Interviewer: The target is a cupin 2 conserved barrel domain protein from Polynucleobacter asymbioticus, possibly just one domain of it.

Its sequence is: MRCIRLWTDAEGISRFEEGRIALKDGGTVNFLSDKFSTKSISFAETKAGESLQWHNAPAKQFVITLRGTLDFWNKVDEHVVITPGDILLAEDVTGPGHSWKLIGDDPWRRAYVILETDGDLAFIKN

The starting binder, a nanobody, is: QVQLVESGGGLVQAGGSLRLSCAASGSISSLNEMGWYRQAPGKQRELVATINTDGETFYADSVKGRFTISRDNAKNTVYLQMNSLKPEDTAVYYCRHLNYYGSDPIEYWGQGTQVTVSS

Predicted structure:
């Protein structure tokens, strides 16, 4: 379960860190994460072909992409591509933030999960 | 809809001070970020300072220690106190309001206010 951690470094630059959601052997056919307290869940869809320039995250949150392919980039022109099933751990709540654009003809369908706990506990860097 | 009105620009001598204000009105969400950007002739618009609803701030390196951003949540107004002004601070200063409906931002810009710093 691919996860990209998006965070603000000491210089105020949004950074991407490749990793995964921590899953433990559930003892049968399952691999399970720990439980995380959340503040809210919401859903959104954006028309194909759209983009959004420089913004930060409103709160520390998971962004779970259900449909669409996106190019995300930061102020130092580092890029990551997000595809359906990928999880973005968005923690860049300060600084100039990031930009994104939709690639291809699909809309971006996603869930936002605003966290009460430290989302870094879910994240294992690659 | 959010409307933004900037004020406080003008002509000032190097080493002087100005205080910019930006009043936001309309449908303002509880989760938002206000900030100041500037654009000098022939240059790209650049971030100057931001402040979110939690009071967390960010400053560009070029203004750290000289500029202070603050907000009055009751008035939905953001301020930029600009001290020790330099000629390179000359630009049109724009207020930006990121209004988050859920987790999706809608971006609003003011019309801009000119700041001119003479040597």
């Amino acid at each position: 379960m691919r996860c990209i951690r998006l965070w603000t470094d000491a210089e105020g630059i949004s950074r991407f860190e490749e990793g995964r959601i921590a899953l433990k052997d559930g003892g049968t056919v399952n691999f399970l994460s720990d439980k995380f307290s959340t503040k809210s869940i919401s859903f959104a869809e954006t028309k194909a072909g759209e983009s959004l320039q420089w913004h930060n995250a409103p709160a520390k949150q998971f962004v779970i992409t259900l449909r669409g392919t996106l190019d995300f980039w930061n102020k130092v022109d580092e890029h990551v591509v997000i595809t359906p099933g990928d999880i973005l751990l968005a923690e860049d709540v300060t600084g100039p933030g990031h930009s994104w654009k939709l690639i291809g003809d699909d809309p971006w369908r996603r869930a936002y999960v605003i966290l009460e706990t430290d989302g870094d506990l879910a994240f294992i860097k690659n | 809809q959010v409307q933004l009105v900037e004020s406080g620009g003008g002509l000032v001598q190097a080493g002087g001070s100005l205080r910019l204000s930006c009043a936001a009105s309309g449908s303002i969400s509880s989760l938002n970020e206000m900030g100041w950007y500037r654009q000098a002739p022939g240059k790209q618009r650049e971030l100057v300072a931001t402040i979110n609803t939690d009071g967390e701030t960010f400053y560009a390196d070029s203004v750290k220690g000289r500029f202070t951003i603050s907000r009055d949540n009751a008035k939905n107004t953001v301020y930029l106190q600009m001290n020790s002004l330099k000629p390179e601070d000359t630009a049109v200063y724009y207020c930006r309001h990121l209004n988050y409906y859920g987790s999706d931002p809608i971006e609003y810009w003011g019309q801009g206010t000119q700041v001119t710093v003479s040597s």

Where does it sit?

Designer: On a site combining the target's strand residues, including Ser42, Ala44, Gln61, Arg110, Tyr112 and Ile114, with its loops, notably Leu52 to Asn56, Pro58 and Pro96. Numbering runs sequentially along each chain, not by an antibody scheme. All structures, and all judgments of whether binding rises, falls or holds, are computed rather than measured.

Interviewer: With the starting binder as the reference, what happens to affinity with Ser103→Met/Glu107→Asp in CDR3?

Designer: Predicted affinity falls sharply. Ser103 hydrogen-bonds to target Gln61 and rests against target Tyr112, while Glu107 only grazes target Trp54. The mutant has no reliable pose, so crowding by the longer methionine is only a guess.

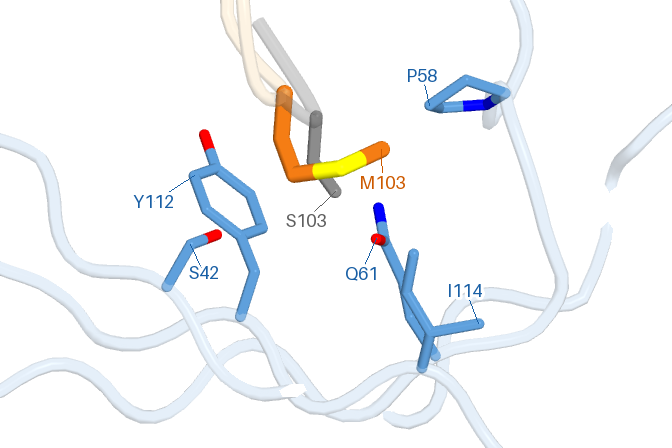
Ser103→Met near target Gln61 and Tyr112, with the old side chain gray, the new one orange and target residues blue. Dashes in these pictures mark polar contacts in a single prediction; the discussion ignores those that don't recur across predictions.

Interviewer: Is Arg96→Met/Glu107→Ala, also in CDR3, an improvement?

Designer: No, it's a large predicted step backward, again without a trustworthy pose. Arg96 hydrogen-bonds to the backbone of target Trp54, which methionine's side chain cannot replicate. That seems costlier than losing Glu107's light touch, but the mutations aren't separated.

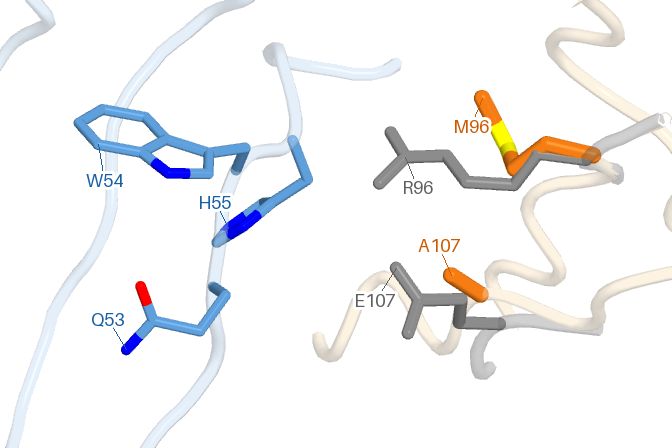
Arg96→Met/Glu107→Ala overlaid on the reference pose, beside target Gln53, Trp54 and His55.

Interviewer: Does Ser103→Gly/Asp104→Ala damage binding?

Designer: It doesn't; predicted binding improves greatly, and this becomes the reference. Gly103 gives up the hydrogen bond to target Gln61 and just brushes the surface. Ala104 still packs against target Tyr112, but loses aspartate's hydrogen bond to it and the salt bridge with target Arg110.

Elsewhere, binder Arg96 adds a hydrogen bond to the target's Gln53 backbone, Glu107 meets target Leu52, and framework Leu47 moves from target Pro96 to Trp54. Binder Glu33 and Phe58 lose contact with target Asn56 and Gly12, respectively. Perhaps smaller residues let CDR3 settle better and avoid the cost of stripping water from polar groups.

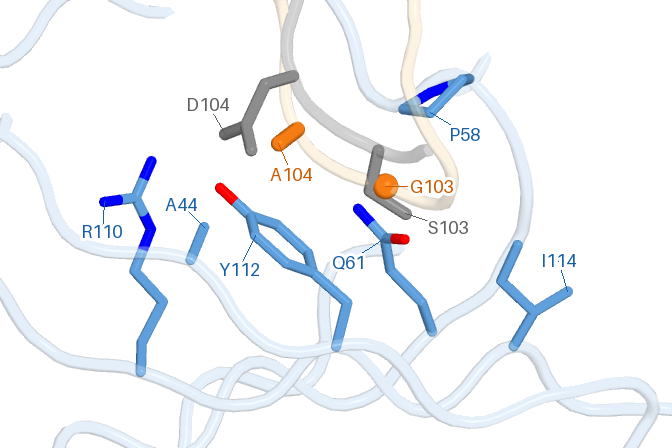
Ser103→Gly/Asp104→Ala near target Gln61, Arg110 and Tyr112.

Interviewer: How does affinity respond to Leu31→Lys/Ala104→Pro?

Designer: It is predicted to drop steeply. In CDR1, Leu31 only skims target Pro58, whereas lysine hydrogen-bonds to that residue's backbone. Pro104 contacts target Ala44 as well as Tyr112, and binder Tyr100 adds a hydrogen bond to target Asn56. These gains don't explain the loss, though proline may constrain the loop unfavorably.

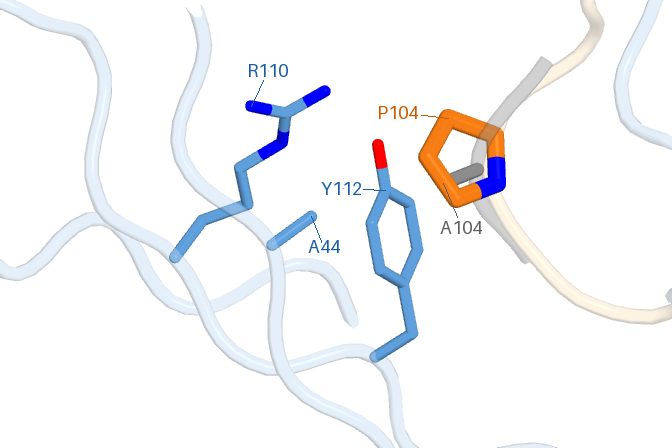
Ala104→Pro beside target Ala44, Arg110 and Tyr112.

Interviewer: Does Tyr101→Phe/Gly103→Asp improve on the reference?

Designer: No, it's computed to be far weaker. Phe101 loses tyrosine's faint contact with target Ser42, while Asp103 hydrogen-bonds to that serine and presses against target Tyr112 and Ile114. Binder Tyr37 replaces Leu47 against target Trp54, and Leu31 settles onto target Pro58. A charge beside hydrophobic side chains may cost more than the hydrogen bond repays.

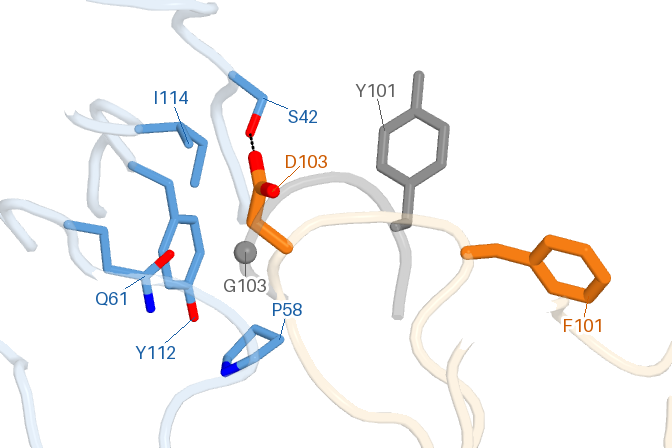
Tyr101→Phe/Gly103→Asp near target Ser42, Tyr112 and Ile114.

Interviewer: Is Phe58→Met/Leu98→Tyr harmful?

Designer: It is; predicted binding suffers badly. In CDR2, Met58 keeps phenylalanine's contact with target Pro96 and also reaches target Lys75. In CDR3, Tyr98 lies against target His55, as leucine does. The contacts offer no clear cause, although an aromatic ring may suit a proline's face better than a flexible chain.

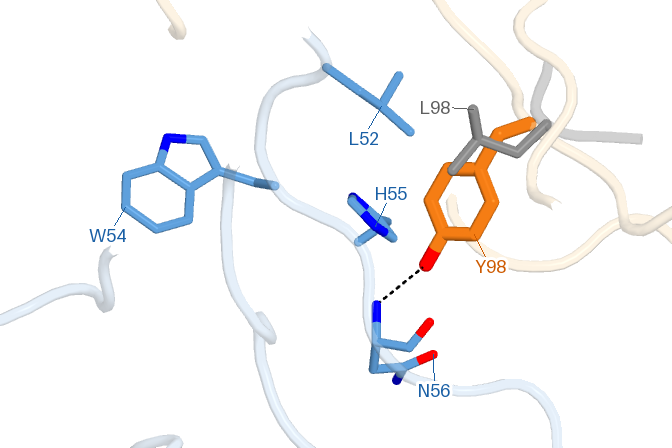
Leu98→Tyr beside target Leu52, Trp54, His55 and Asn56.

Interviewer: What does Tyr100→Leu/Gly102→Trp do to affinity?

Designer: Modelled affinity falls a long way. Leu100 still meets target Pro58 but lacks tyrosine's hydrogen bond to the target's Asn56 backbone. Trp102 leans on target Ile114, which glycine only brushes. The binder's Gly103 backbone gains a hydrogen bond to target Gln61, and Phe58 reaches target Lys75. The missing tyrosine bond or the added bulk could be responsible.

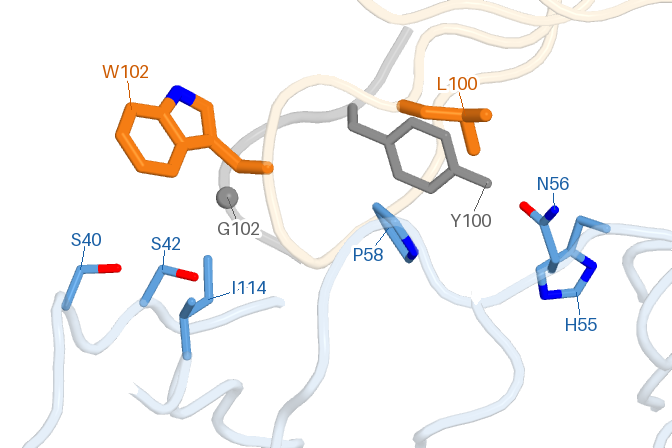
Tyr100→Leu/Gly102→Trp near target Asn56, Pro58 and Ile114.

Interviewer: Is Leu31→Ile/Phe58→Tyr a step forward?

Designer: Yes, a predicted improvement, and both mutations join the reference. Ile31 grazes target Pro58 just as leucine does, and Tyr58 keeps an aromatic ring against target Pro96. With contacts unchanged, the source of the gain is unclear, and neither mutation can take sole credit.

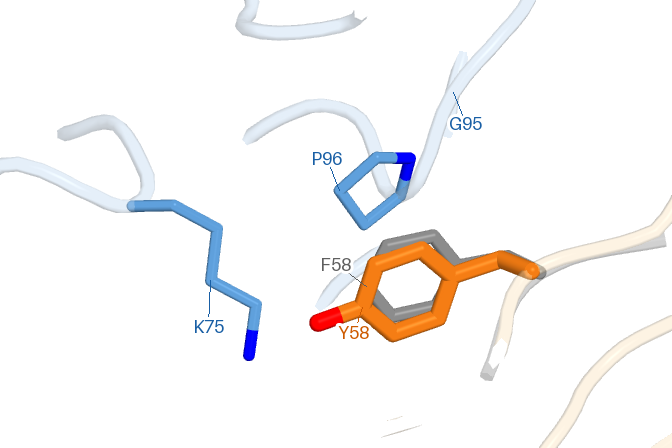
Phe58→Tyr beside target Lys75, Gly95 and Pro96.

Interviewer: Does Tyr100→Phe/Ala104→Phe hurt binding?

Designer: It does, severely, in the prediction. Phe100 stays on target Pro58 but, without the hydroxyl, loses the bond to the target's Asn56 backbone. Phe104 spreads beyond target Tyr112 to Ala44 and Arg110, while binder Pro105 loses contact with target His55. The larger ring may be displacing its neighbor.

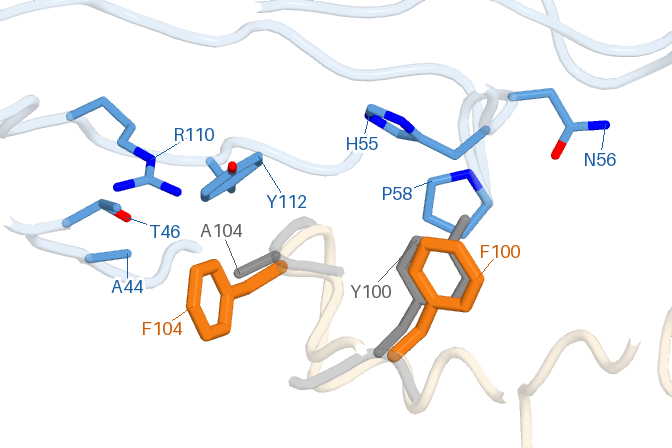
Tyr100→Phe/Ala104→Phe near target Ala44, Asn56, Pro58, Arg110 and Tyr112.

Interviewer: Where does affinity go with Tyr58→Asp/Pro105→Tyr?

Designer: Sharply down, by prediction. Asp58 still touches target Pro96, but offers a small charged group in place of a broad ring. Binder Pro105 nestles against target Leu52 and His55; tyrosine keeps His55 but trades Leu52 for target Pro58. Losing proline's rigidity might also unsettle CDR3.

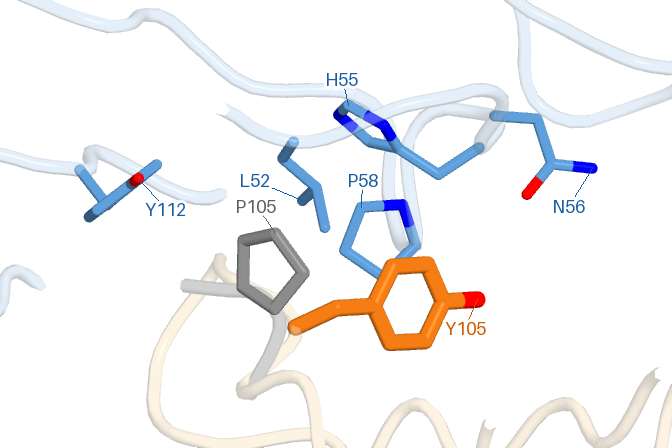
Pro105→Tyr among target Leu52, His55 and Pro58.

Interviewer: Is Gly103→Glu/Ala104→Glu better than the reference?

Designer: No, it's a major computed setback. Glu103 hydrogen-bonds to target Ser42 and lies against target Gln61, Tyr112 and Ile114. Glu104 restores a salt bridge to target Arg110 but loses alanine's packing on Tyr112. Despite additional contacts from binder Tyr37, Tyr58 and Tyr100, two adjacent charges may be too expensive to bury here.

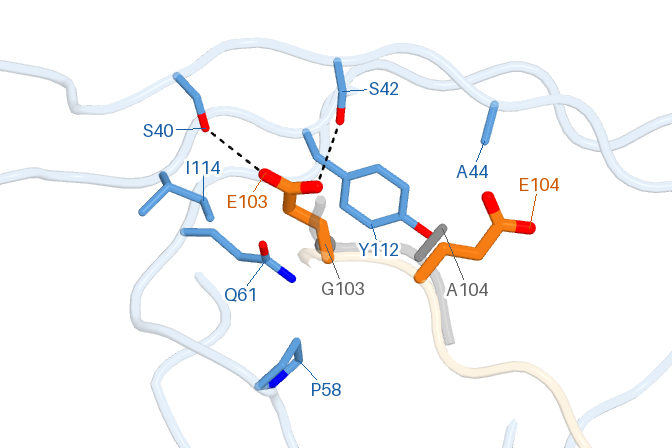
Gly103→Glu/Ala104→Glu near target Ser42, Gln61, Tyr112 and Ile114.

Interviewer: Is binding damaged by Tyr58→Thr/Leu98→Val?

Designer: Yes, predicted binding suffers, though less drastically. Thr58 retains contact with target Pro96, and binder Glu56 picks up target Thr94. Val98, one carbon shorter than leucine, no longer holds contact with target His55. Both smaller side chains plausibly cover the target less well.

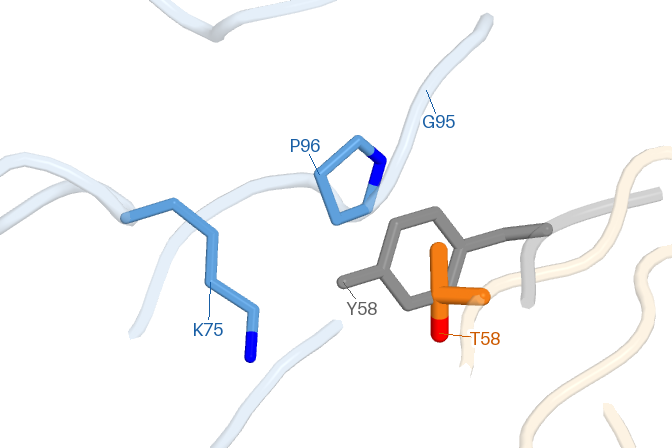
Tyr58→Thr beside target Lys75, Gly95 and Pro96.

Interviewer: What becomes of affinity with Arg96→Ile/Tyr100→Glu?

Designer: It is expected to fall heavily. Ile96 has no lasting target contact, forfeiting arginine's hydrogen bonds to the Gln53 and Trp54 backbone. Glu100 stays against target Pro58 but loses the bond to target Asn56. The pose shifts, with binder Tyr58 leaving target Pro96 and the Gly103 backbone bonding to target Gln61. This suggests that the lost bonds help position the nanobody.

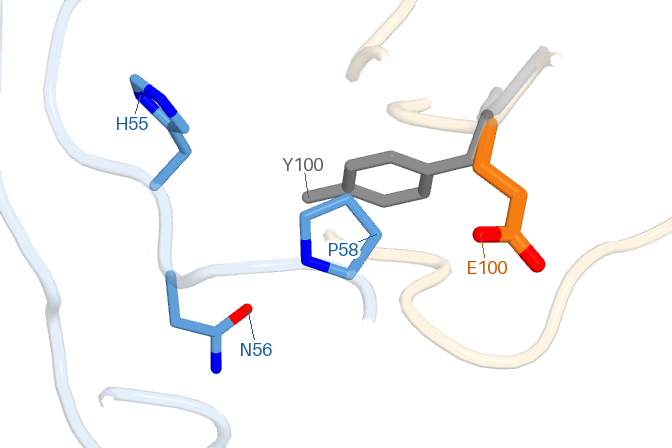
Tyr100→Glu beside target His55, Asn56 and Pro58.

Interviewer: Does Gly103→Ile/Pro105→Tyr offer an improvement?

Designer: No, it's predicted to be much worse, and its pose is too uncertain to read new contacts from. A branched side chain replaces glycine's light fit near target Tyr112, and the proline against target Leu52 and His55 is gone. Crowding is plausible, but unconfirmed.

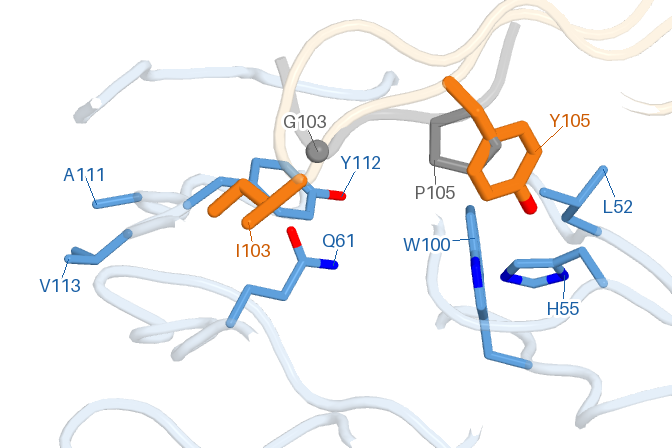
Gly103→Ile/Pro105→Tyr overlaid on the reference pose, near target Leu52, His55, Gln61 and Tyr112.

Interviewer: Does Ile31→Leu/Ala104→Tyr weaken binding?

Designer: It does; modelled binding suffers greatly. Leu31 sits more firmly on target Pro58 than isoleucine does, and Tyr104 adds target Ala44 to the Tyr112 contact. Since an earlier reference accommodates Leu31, bulk at 104 is the likelier cause.

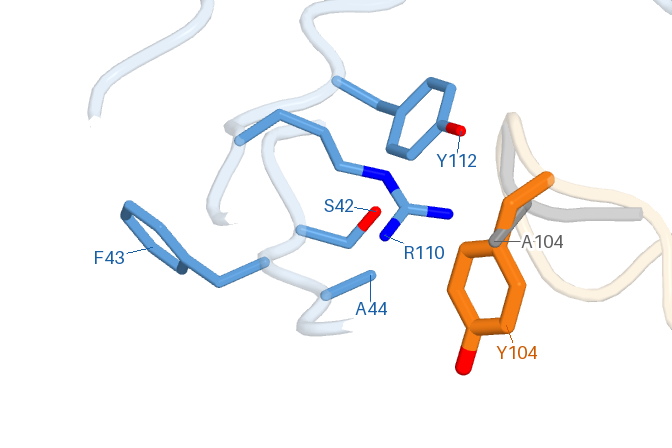
Ala104→Tyr near target Ala44, Arg110 and Tyr112.

Interviewer: Which design comes out best overall?

Designer: The one carrying Leu31→Ile/Phe58→Tyr/Ser103→Gly/Asp104→Ala. It is predicted to bind far better than the starting nanobody, with a confidently modelled interface.

Its sequence is: QVQLVESGGGLVQAGGSLRLSCAASGSISSINEMGWYRQAPGKQRELVATINTDGETYYADSVKGRFTISRDNAKNTVYLQMNSLKPEDTAVYYCRHLNYYGGAPIEYWGQGTQVTVSS

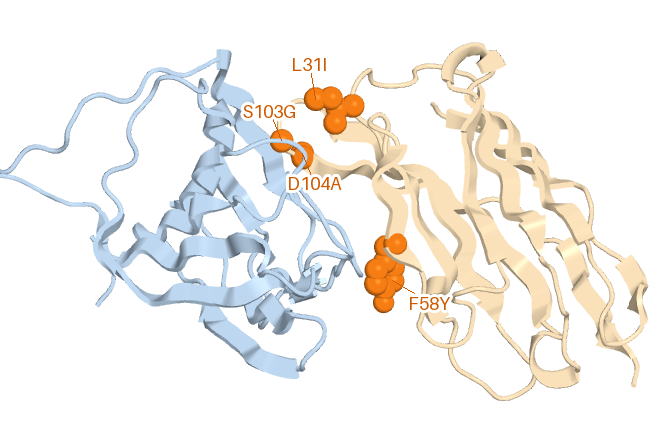
The final complex, with the target pale blue, the binder pale orange and side chains that differ from the start as orange spheres.

Interviewer: So what does this target want from a binder?

Designer: The predictions favor a CDR3 that grips the target's loop backbone, with Arg96 bonding to Gln53 and Trp54, and Tyr100 bonding to Asn56 while covering Pro58. Around these, they favor compact nonpolar packing: binder Leu98 on target His55, Pro105 on target Leu52 and His55, and Leu47 on target Trp54. Binder Glu107 also rests on target Leu52, and an aromatic residue at binder position 58 suits target Pro96.

Facing target Tyr112, they favor very small residues, Gly103 and Ala104. They disfavor bulk or charge there, even when it adds a hydrogen bond or salt bridge, and they disfavor replacing Arg96, Tyr100 or Pro105. Because every mutant changes two residues, each single-position preference remains an inference.